# A nanobody against the ubiquinol-cytochrome c reductase iron-sulfur subunit

A proline at the start of a helix offers its nonpolar ring to the binder at this site. The target is the iron-sulfur subunit of ubiquinol-cytochrome c reductase from Pseudomonadota.

Target sequence: MADHVVVAEDEVDLSRRKFLTRATIATGAVGTVLAAVPFIESWSPSERARAQGAPTELDLSKLEPGQMATPVWRKSPIYVVRRTPDMVSRIAGHDELLKDPKSENSDQPPYARNPLRSRSAEFLVLIGTCTHLGCLPKQRFSAGELYPGWPGGFFCPCHGSRFDLAGRVFAGSPASANLRVPPYSYPNARTLVIGADEKGVA

Starting nanobody: EVQLVESGGGLVQPGGSLTLSCAASGSTSSIFFLAWYRQAPGKKRELVAGISSDGSTKYMDSVKGRFTISRDNAKNSVYLQMNSLRAEDTAVYYCAAVLRFSSEGFYWGQGTLVTVSS

Modelled complex:
Amino acid sequence: MADHVVVAEDEVDLSRRKFLTRATIATGAVGTVLAAVPFIESWSPSERARAQGAPTELDLSKLEPGQMATPVWRKSPIYVVRRTPDMVSRIAGHDELLKDPKSENSDQPPYARNPLRSRSAEFLVLIGTCTHLGCLPKQRFSAGELYPGWPGGFFCPCHGSRFDLAGRVFAGSPASANLRVPPYSYPNARTLVIGADEKGVA
Amino acid sequence: EVQLVESGGGLVQPGGSLTLSCAASGSTSSIFFLAWYRQAPGKKRELVAGISSDGSTKYMDSVKGRFTISRDNAKNSVYLQMNSLRAEDTAVYYCAAVLRFSSEGFYWGQGTLVTVSS
């Protein structure tokens, strides 16, 4: 008489226990995955680093000839100069007065290793921090502005470093290298992207 | 890849005149700036005159009123008319071109000698 009731309840109880065990494991696995998502996202330093170092865009159509814009990239000012033909003409002829006239010991991408230190004659793109101790060089673009024979360029007021209209450092400056050129590109004729080129995002 | 060929140099007496010519060939459609530079022995190369793609001109102070730069866009040529020549104008004269986009920066001719001597 006892075996009819015990068998039925035991079978149902075992089946429910197996289902509940599987459901509990499945629910726990889903809950663990959902709880881990915020931690995984917080462990994505490459996305946080990319957001802090994301490329900066500049509309070049708003930059007048002979003027400088100073967008920010990686917390540094970037000097973007629209050089006139007269300004460009004053880059040649003083190589003997420079520390690194061919940019052999300075920091720039390959496409800026030339006398104009740029992809285009018109637009110069420099990291606006002095290569001596990181002060901010000031624009001094007019010929003769600092002294008779000054070709135009930049003057760092902290210790008197002088740079030409391509950012090349003059002899006698405390700075030992040319102003740095960031990676940059032109997706179209009006847009400058600072922080990305053919090698991708810097 | 622009090639520049200068001509018109030579010996001339003080007060005389010469016309320098520079023919540009190759990828000339992107020229941003054309110029004449000169270099005397023991001196640095200096800009004499320049002409931009919009026709704007620039001269060094010592040649203003004596020298005239002009351009023939159809021939991709630049000219320097030199009048009232002086002994201090004696130098090798170089034609230079700057392209809007170039890995070379400046393109130079081989130079043409101008000697001003009595």

That proline, P85, shares the target's helical surface with D86, V88, S89 and A92, beside a loop spanning N114 to E122. All structures and binding changes here are computational predictions, not observations. Each candidate is compared with its parent, the best design so far, and its substitutions carry forward only if it ranks better.

## The CDRs along the helix and loop

Problem: What does S102Y in CDR3 do?

Solution: Predicted binding is greatly reduced. The serine only grazes target N114 and R119, and with tyrosine the nanobody cannot be placed reliably. The added bulk may be responsible.

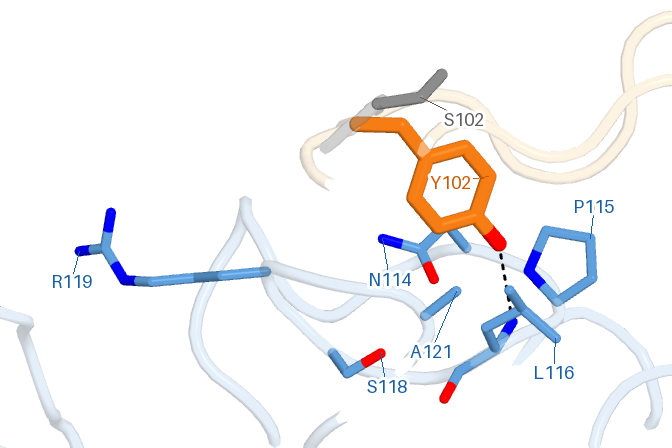
S102Y near target N114 and R119, with the old side chain gray, the new one orange and target residues blue. In every panel, a dashed line is a polar contact in that particular model; some don't hold up in repeat predictions, and the text doesn't count them.

Problem: How does F33Q in CDR1 fare?

Solution: It ranks far worse. The phenylalanine rests against target P85 and S89, while the glutamine candidate has no dependable placement. An aromatic face probably suits the proline better than a polar amide does.

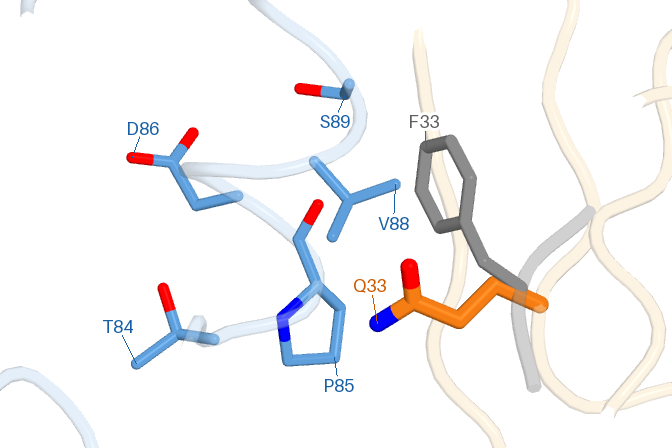
F33Q overlaid on the parent's pose, near target P85, V88 and S89.

Problem: What follows from S103D in CDR3?

Solution: The candidate is a poorer predicted binder. The serine brushes target R113 and N114. Aspartate could in principle pair with that arginine, but the modelled complex is too uncertain to support this.

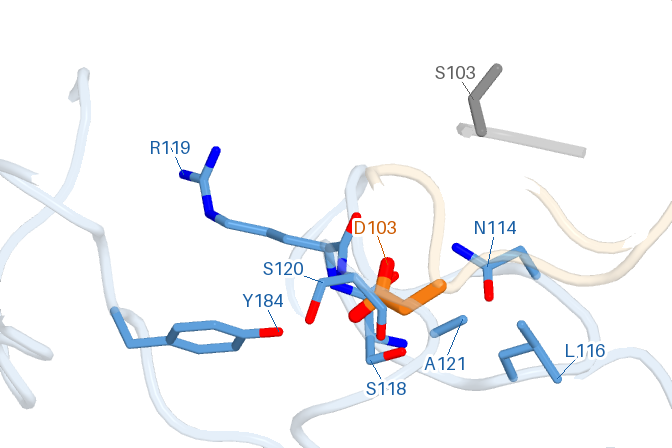
S103D overlaid on the parent's pose, near target N114 and R119.

Problem: What about S102N/G105R, both in CDR3?

Solution: The pair is computed to be strongly unfavorable. Binder S102 skims target N114 and R119, and binder G105 skims target N114, P115 and L116. The new contacts are unresolved, and neither substitution can be blamed alone.

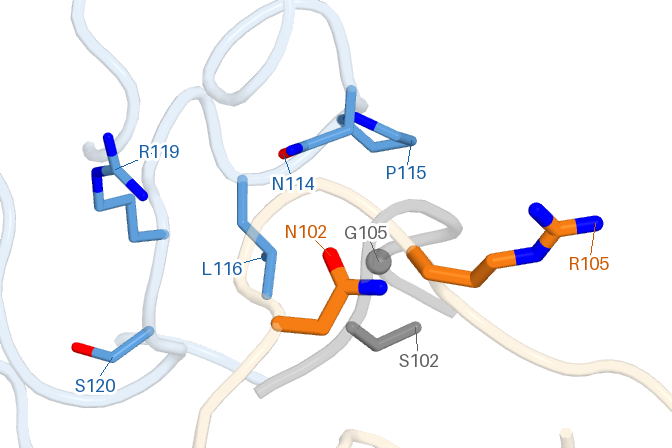
S102N/G105R overlaid on the parent's pose, near target N114, L116 and R119.

Problem: How does F33Y/R100D, spanning CDR1 and CDR3, compare?

Solution: It ranks far worse, with no clear binding mode. Tyrosine adds a hydroxyl to the ring that meets target P85 and S89. Binder R100 forms a backbone-to-backbone hydrogen bond with target A121, which aspartate could keep, though target E122 might repel its charge. Either substitution could be responsible.

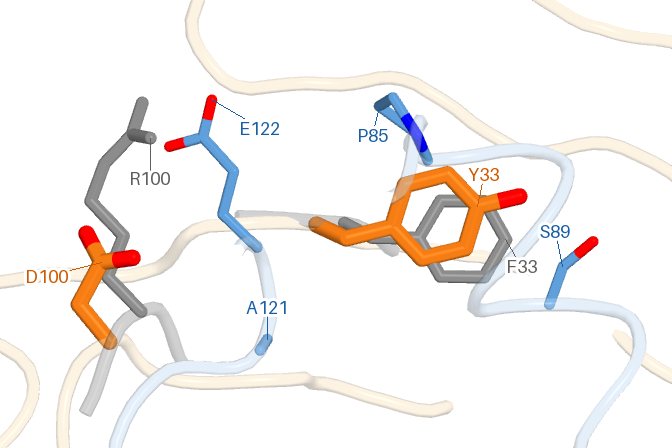
F33Y/R100D with target P85, S89, A121 and E122.

Problem: What is the effect of S52V in CDR2?

Solution: Predicted binding falls sharply. The small serine sits against target P85, and valine leaves the nanobody's position uncertain. Although nonpolar like the proline, its branched side chain may not fit.

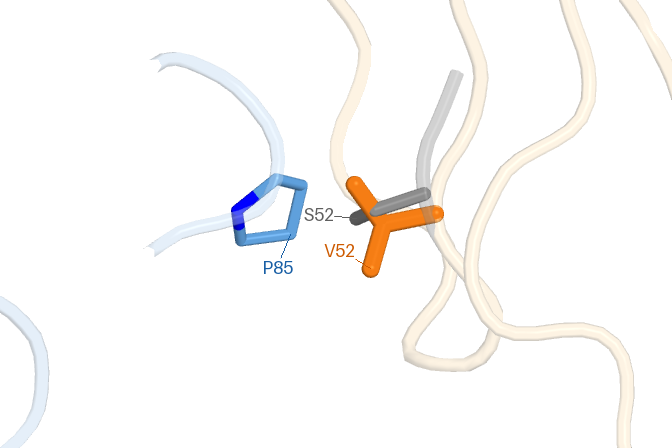
S52V beside target P85.

Problem: Where does G105L in CDR3 rank?

Solution: Far below the parent. The glycine lightly contacts target N114, P115 and L116, and no trustworthy arrangement emerges with leucine. CDR3 may need glycine's small size or backbone freedom here.

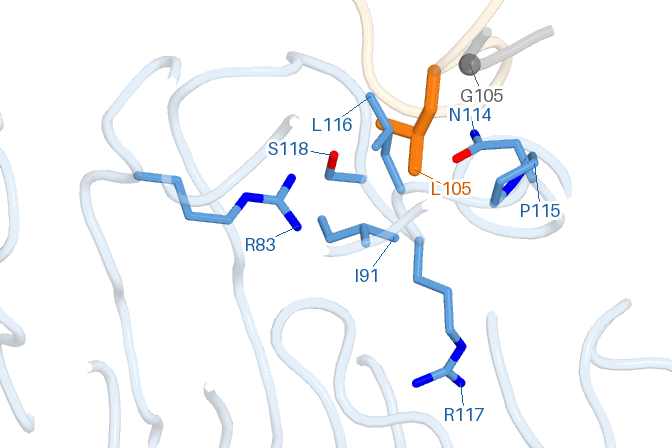
G105L overlaid on the parent's pose, near target N114, P115 and L116.

Problem: What happens with F32H/G105K, in CDR1 and CDR3?

Solution: This is a much poorer predicted binder, and its contacts are uncertain. Binder F32 bridges helix and loop, touching target P85, V88, A121 and E122. The more polar histidine may fill that space less well, but losing the glycine could also explain the result.

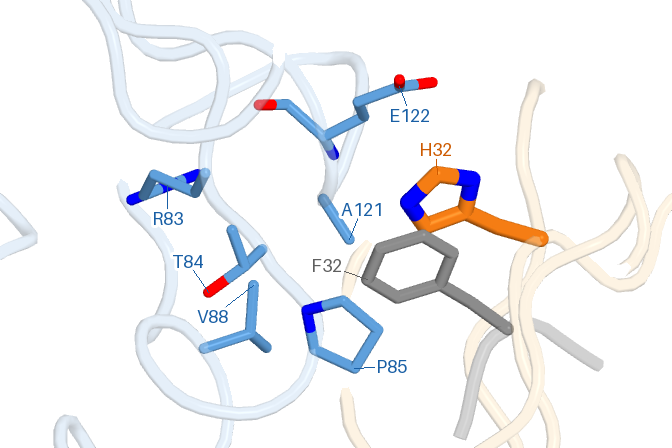
F32H among target P85, V88, A121 and E122.

Problem: How does L99T in CDR3 fare?

Solution: It is computed to be highly unfavorable, with no settled placement. The leucine makes only glancing contact with target A121, so the contacts do not explain the loss.

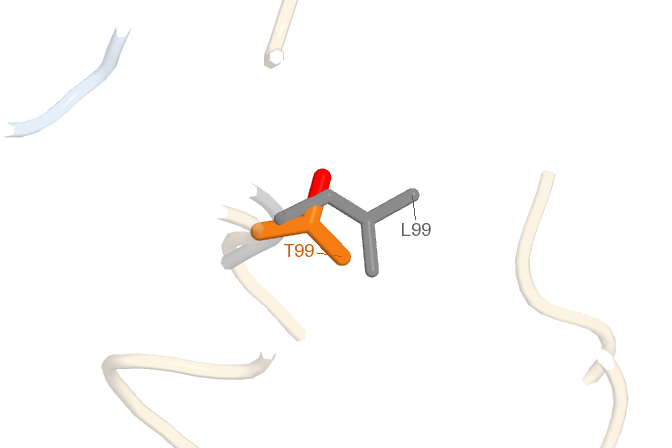
L99T, with no target residue close enough to be drawn.

Problem: What does F101P do in CDR3?

Solution: Predicted binding is much reduced. The phenylalanine leans on target S120, whereas proline's contacts cannot be assigned. Proline removes the aromatic ring and constrains the backbone, possibly disturbing the hydrogen bond made by neighboring binder R100.

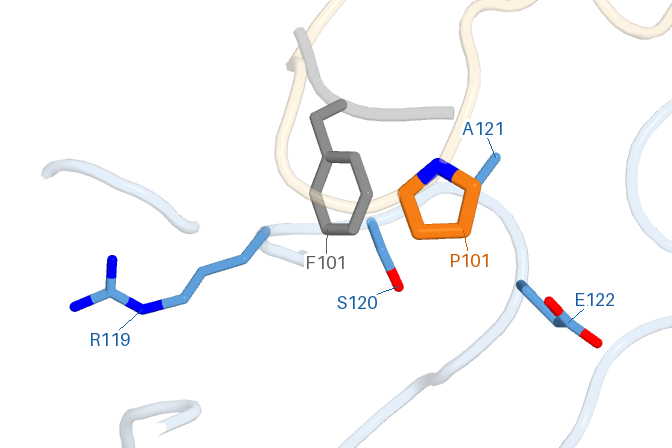
F101P overlaid on the parent's pose, near target S120 and A121.

Problem: What comes of F33T/S103M, in CDR1 and CDR3?

Solution: The candidate ranks far worse and lacks a reliable orientation. Threonine removes the ring covering target P85 and S89, while methionine enlarges a residue bordering target R113 and N114. Losing the ring is a plausible cause, as with F33Q, but is not isolated here.

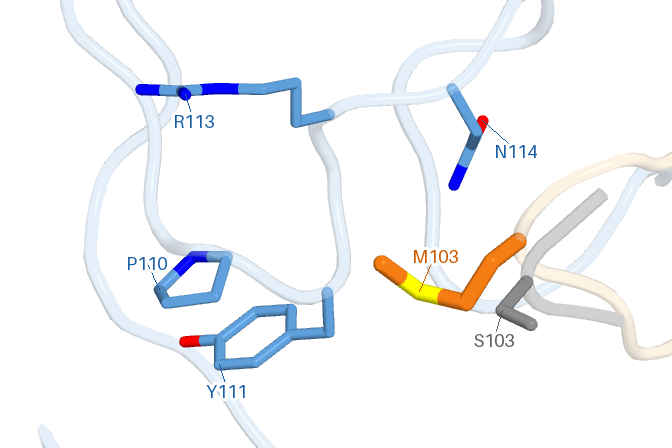
S103M near target Y111, R113 and N114.

Problem: How does V98Y/G105A in CDR3 compare?

Solution: It is a far poorer predicted binder, with an uncertain interface. Binder V98 makes a compact nonpolar contact with target V88. Tyrosine may crowd that spot, or even alanine may be too much in place of the glycine beside target P115 and L116.

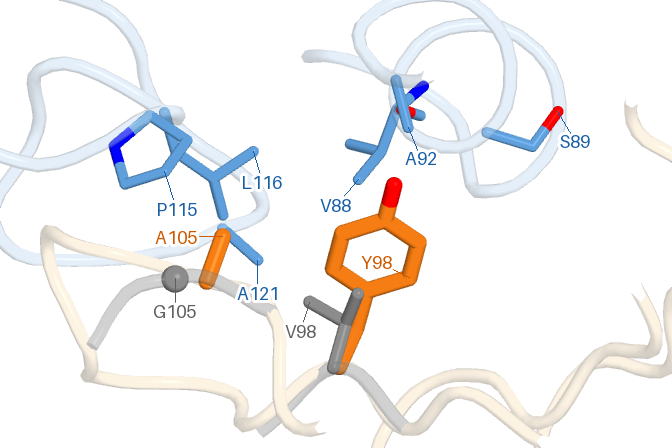
V98Y/G105A overlaid on the parent's pose, near target V88, P115 and L116.

## The edge of CDR2, alongside CDR3

Problem: With the starting design still the parent, what does K58Q in CDR2 do?

Solution: Predicted binding is greatly improved. Lysine lies against target D86 without a modelled salt bridge, despite their opposite charges. Glutamine keeps that contact and hydrogen-bonds to target D86 and S89, suggesting that its shorter side chain fits the helix better. This candidate becomes the parent.

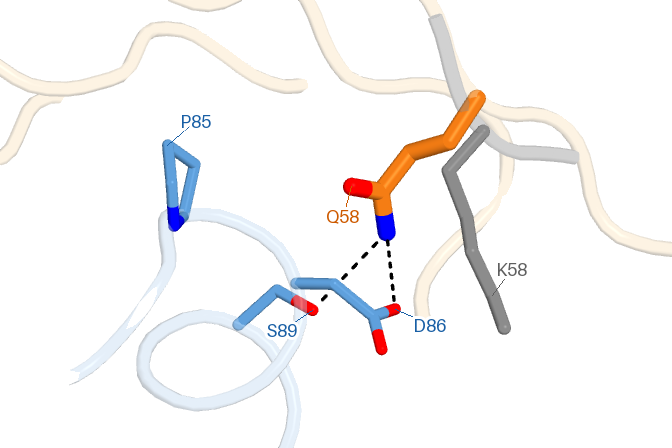
K58Q with target P85, D86 and S89.

Problem: What follows from Q58F/E104S, in CDR2 and CDR3?

Solution: The candidate ranks better and becomes the parent. Phenylalanine trades glutamine's hydrogen bonds for packing across target P85, D86 and S89. Binder E104 grazes target N114 and P115, while serine reaches only P115. Broader helix coverage or removal of a charge may help, but the two cannot be separated.

Elsewhere, binder F33 gains contact with target V88 as binder F32 loses it. Binder Y37 settles against target S89, and binder F106 loses contact with target I91.

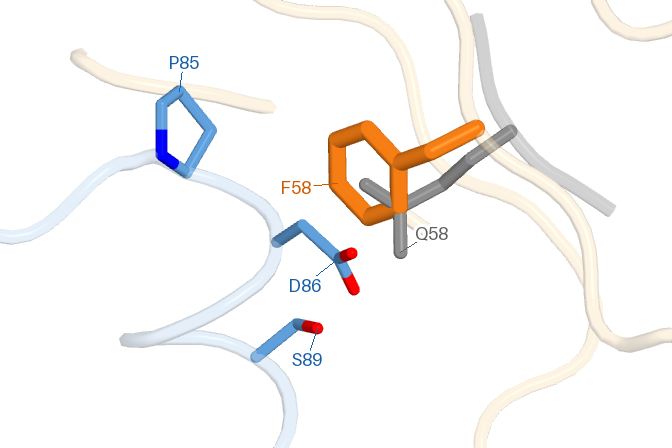
Q58F with target P85, D86 and S89.

Problem: How does F58H/L99W, in CDR2 and CDR3, fare?

Solution: It is computed to be strongly unfavorable, so the parent stays. Histidine replaces the ring across target P85, D86 and S89 with a smaller, more polar one, and tryptophan replaces the leucine near target A121. The new contacts are unclear. Given the L99T result, histidine need not be the cause.

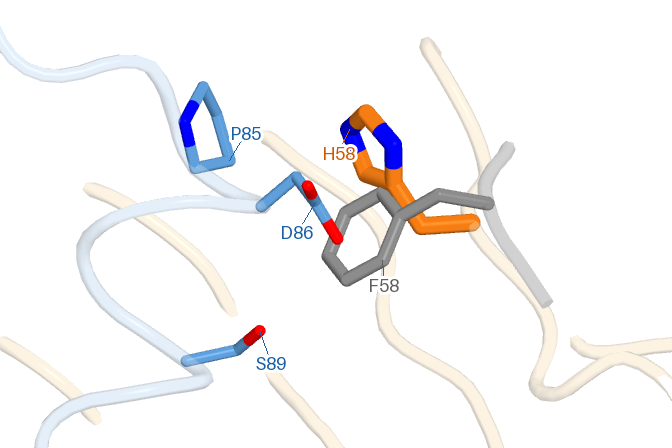
F58H with target P85, D86 and S89.

## The whole interface

The best design carries K58F/E104S and ranks far better than the start. Its interface is predicted with confidence and includes a salt bridge from binder R100 to target E122.

Final sequence: EVQLVESGGGLVQPGGSLTLSCAASGSTSSIFFLAWYRQAPGKKRELVAGISSDGSTFYMDSVKGRFTISRDNAKNSVYLQMNSLRAEDTAVYYCAAVLRFSSSGFYWGQGTLVTVSS

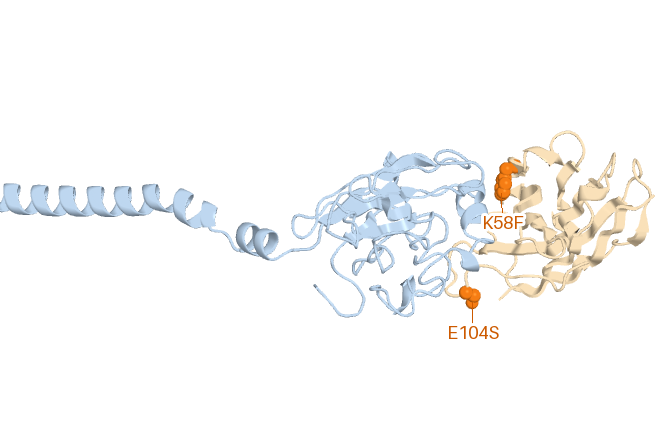
The final complex, with the target pale blue, the binder pale orange and the K58F/E104S side chains as orange spheres.

The predictions favor largely aromatic coverage of the target's helical surface. Binder F32, F33 and F58 surround target P85, with a small serine at binder position 52. Binder V98 and F106 meet target V88. Framework Y37, L47 and W108, all untested, cover target S89 and A92, with Y37 hydrogen-bonding to the S89 backbone.

At binder position 58, the predictions prefer a neutral side chain that engages the helix over lysine: either a hydrogen-bonding glutamine or, better, phenylalanine together with binder S104.

Along the target's loop, they favor keeping binder L99, the backbone hydrogen bond of R100, aromatic F101, and small S102, S103 and G105. They disfavor replacing the CDR1 phenylalanines with more polar residues, branching at binder position 52, proline at 101, and enlarging the small CDR3 residues, though some of that evidence comes from paired substitutions.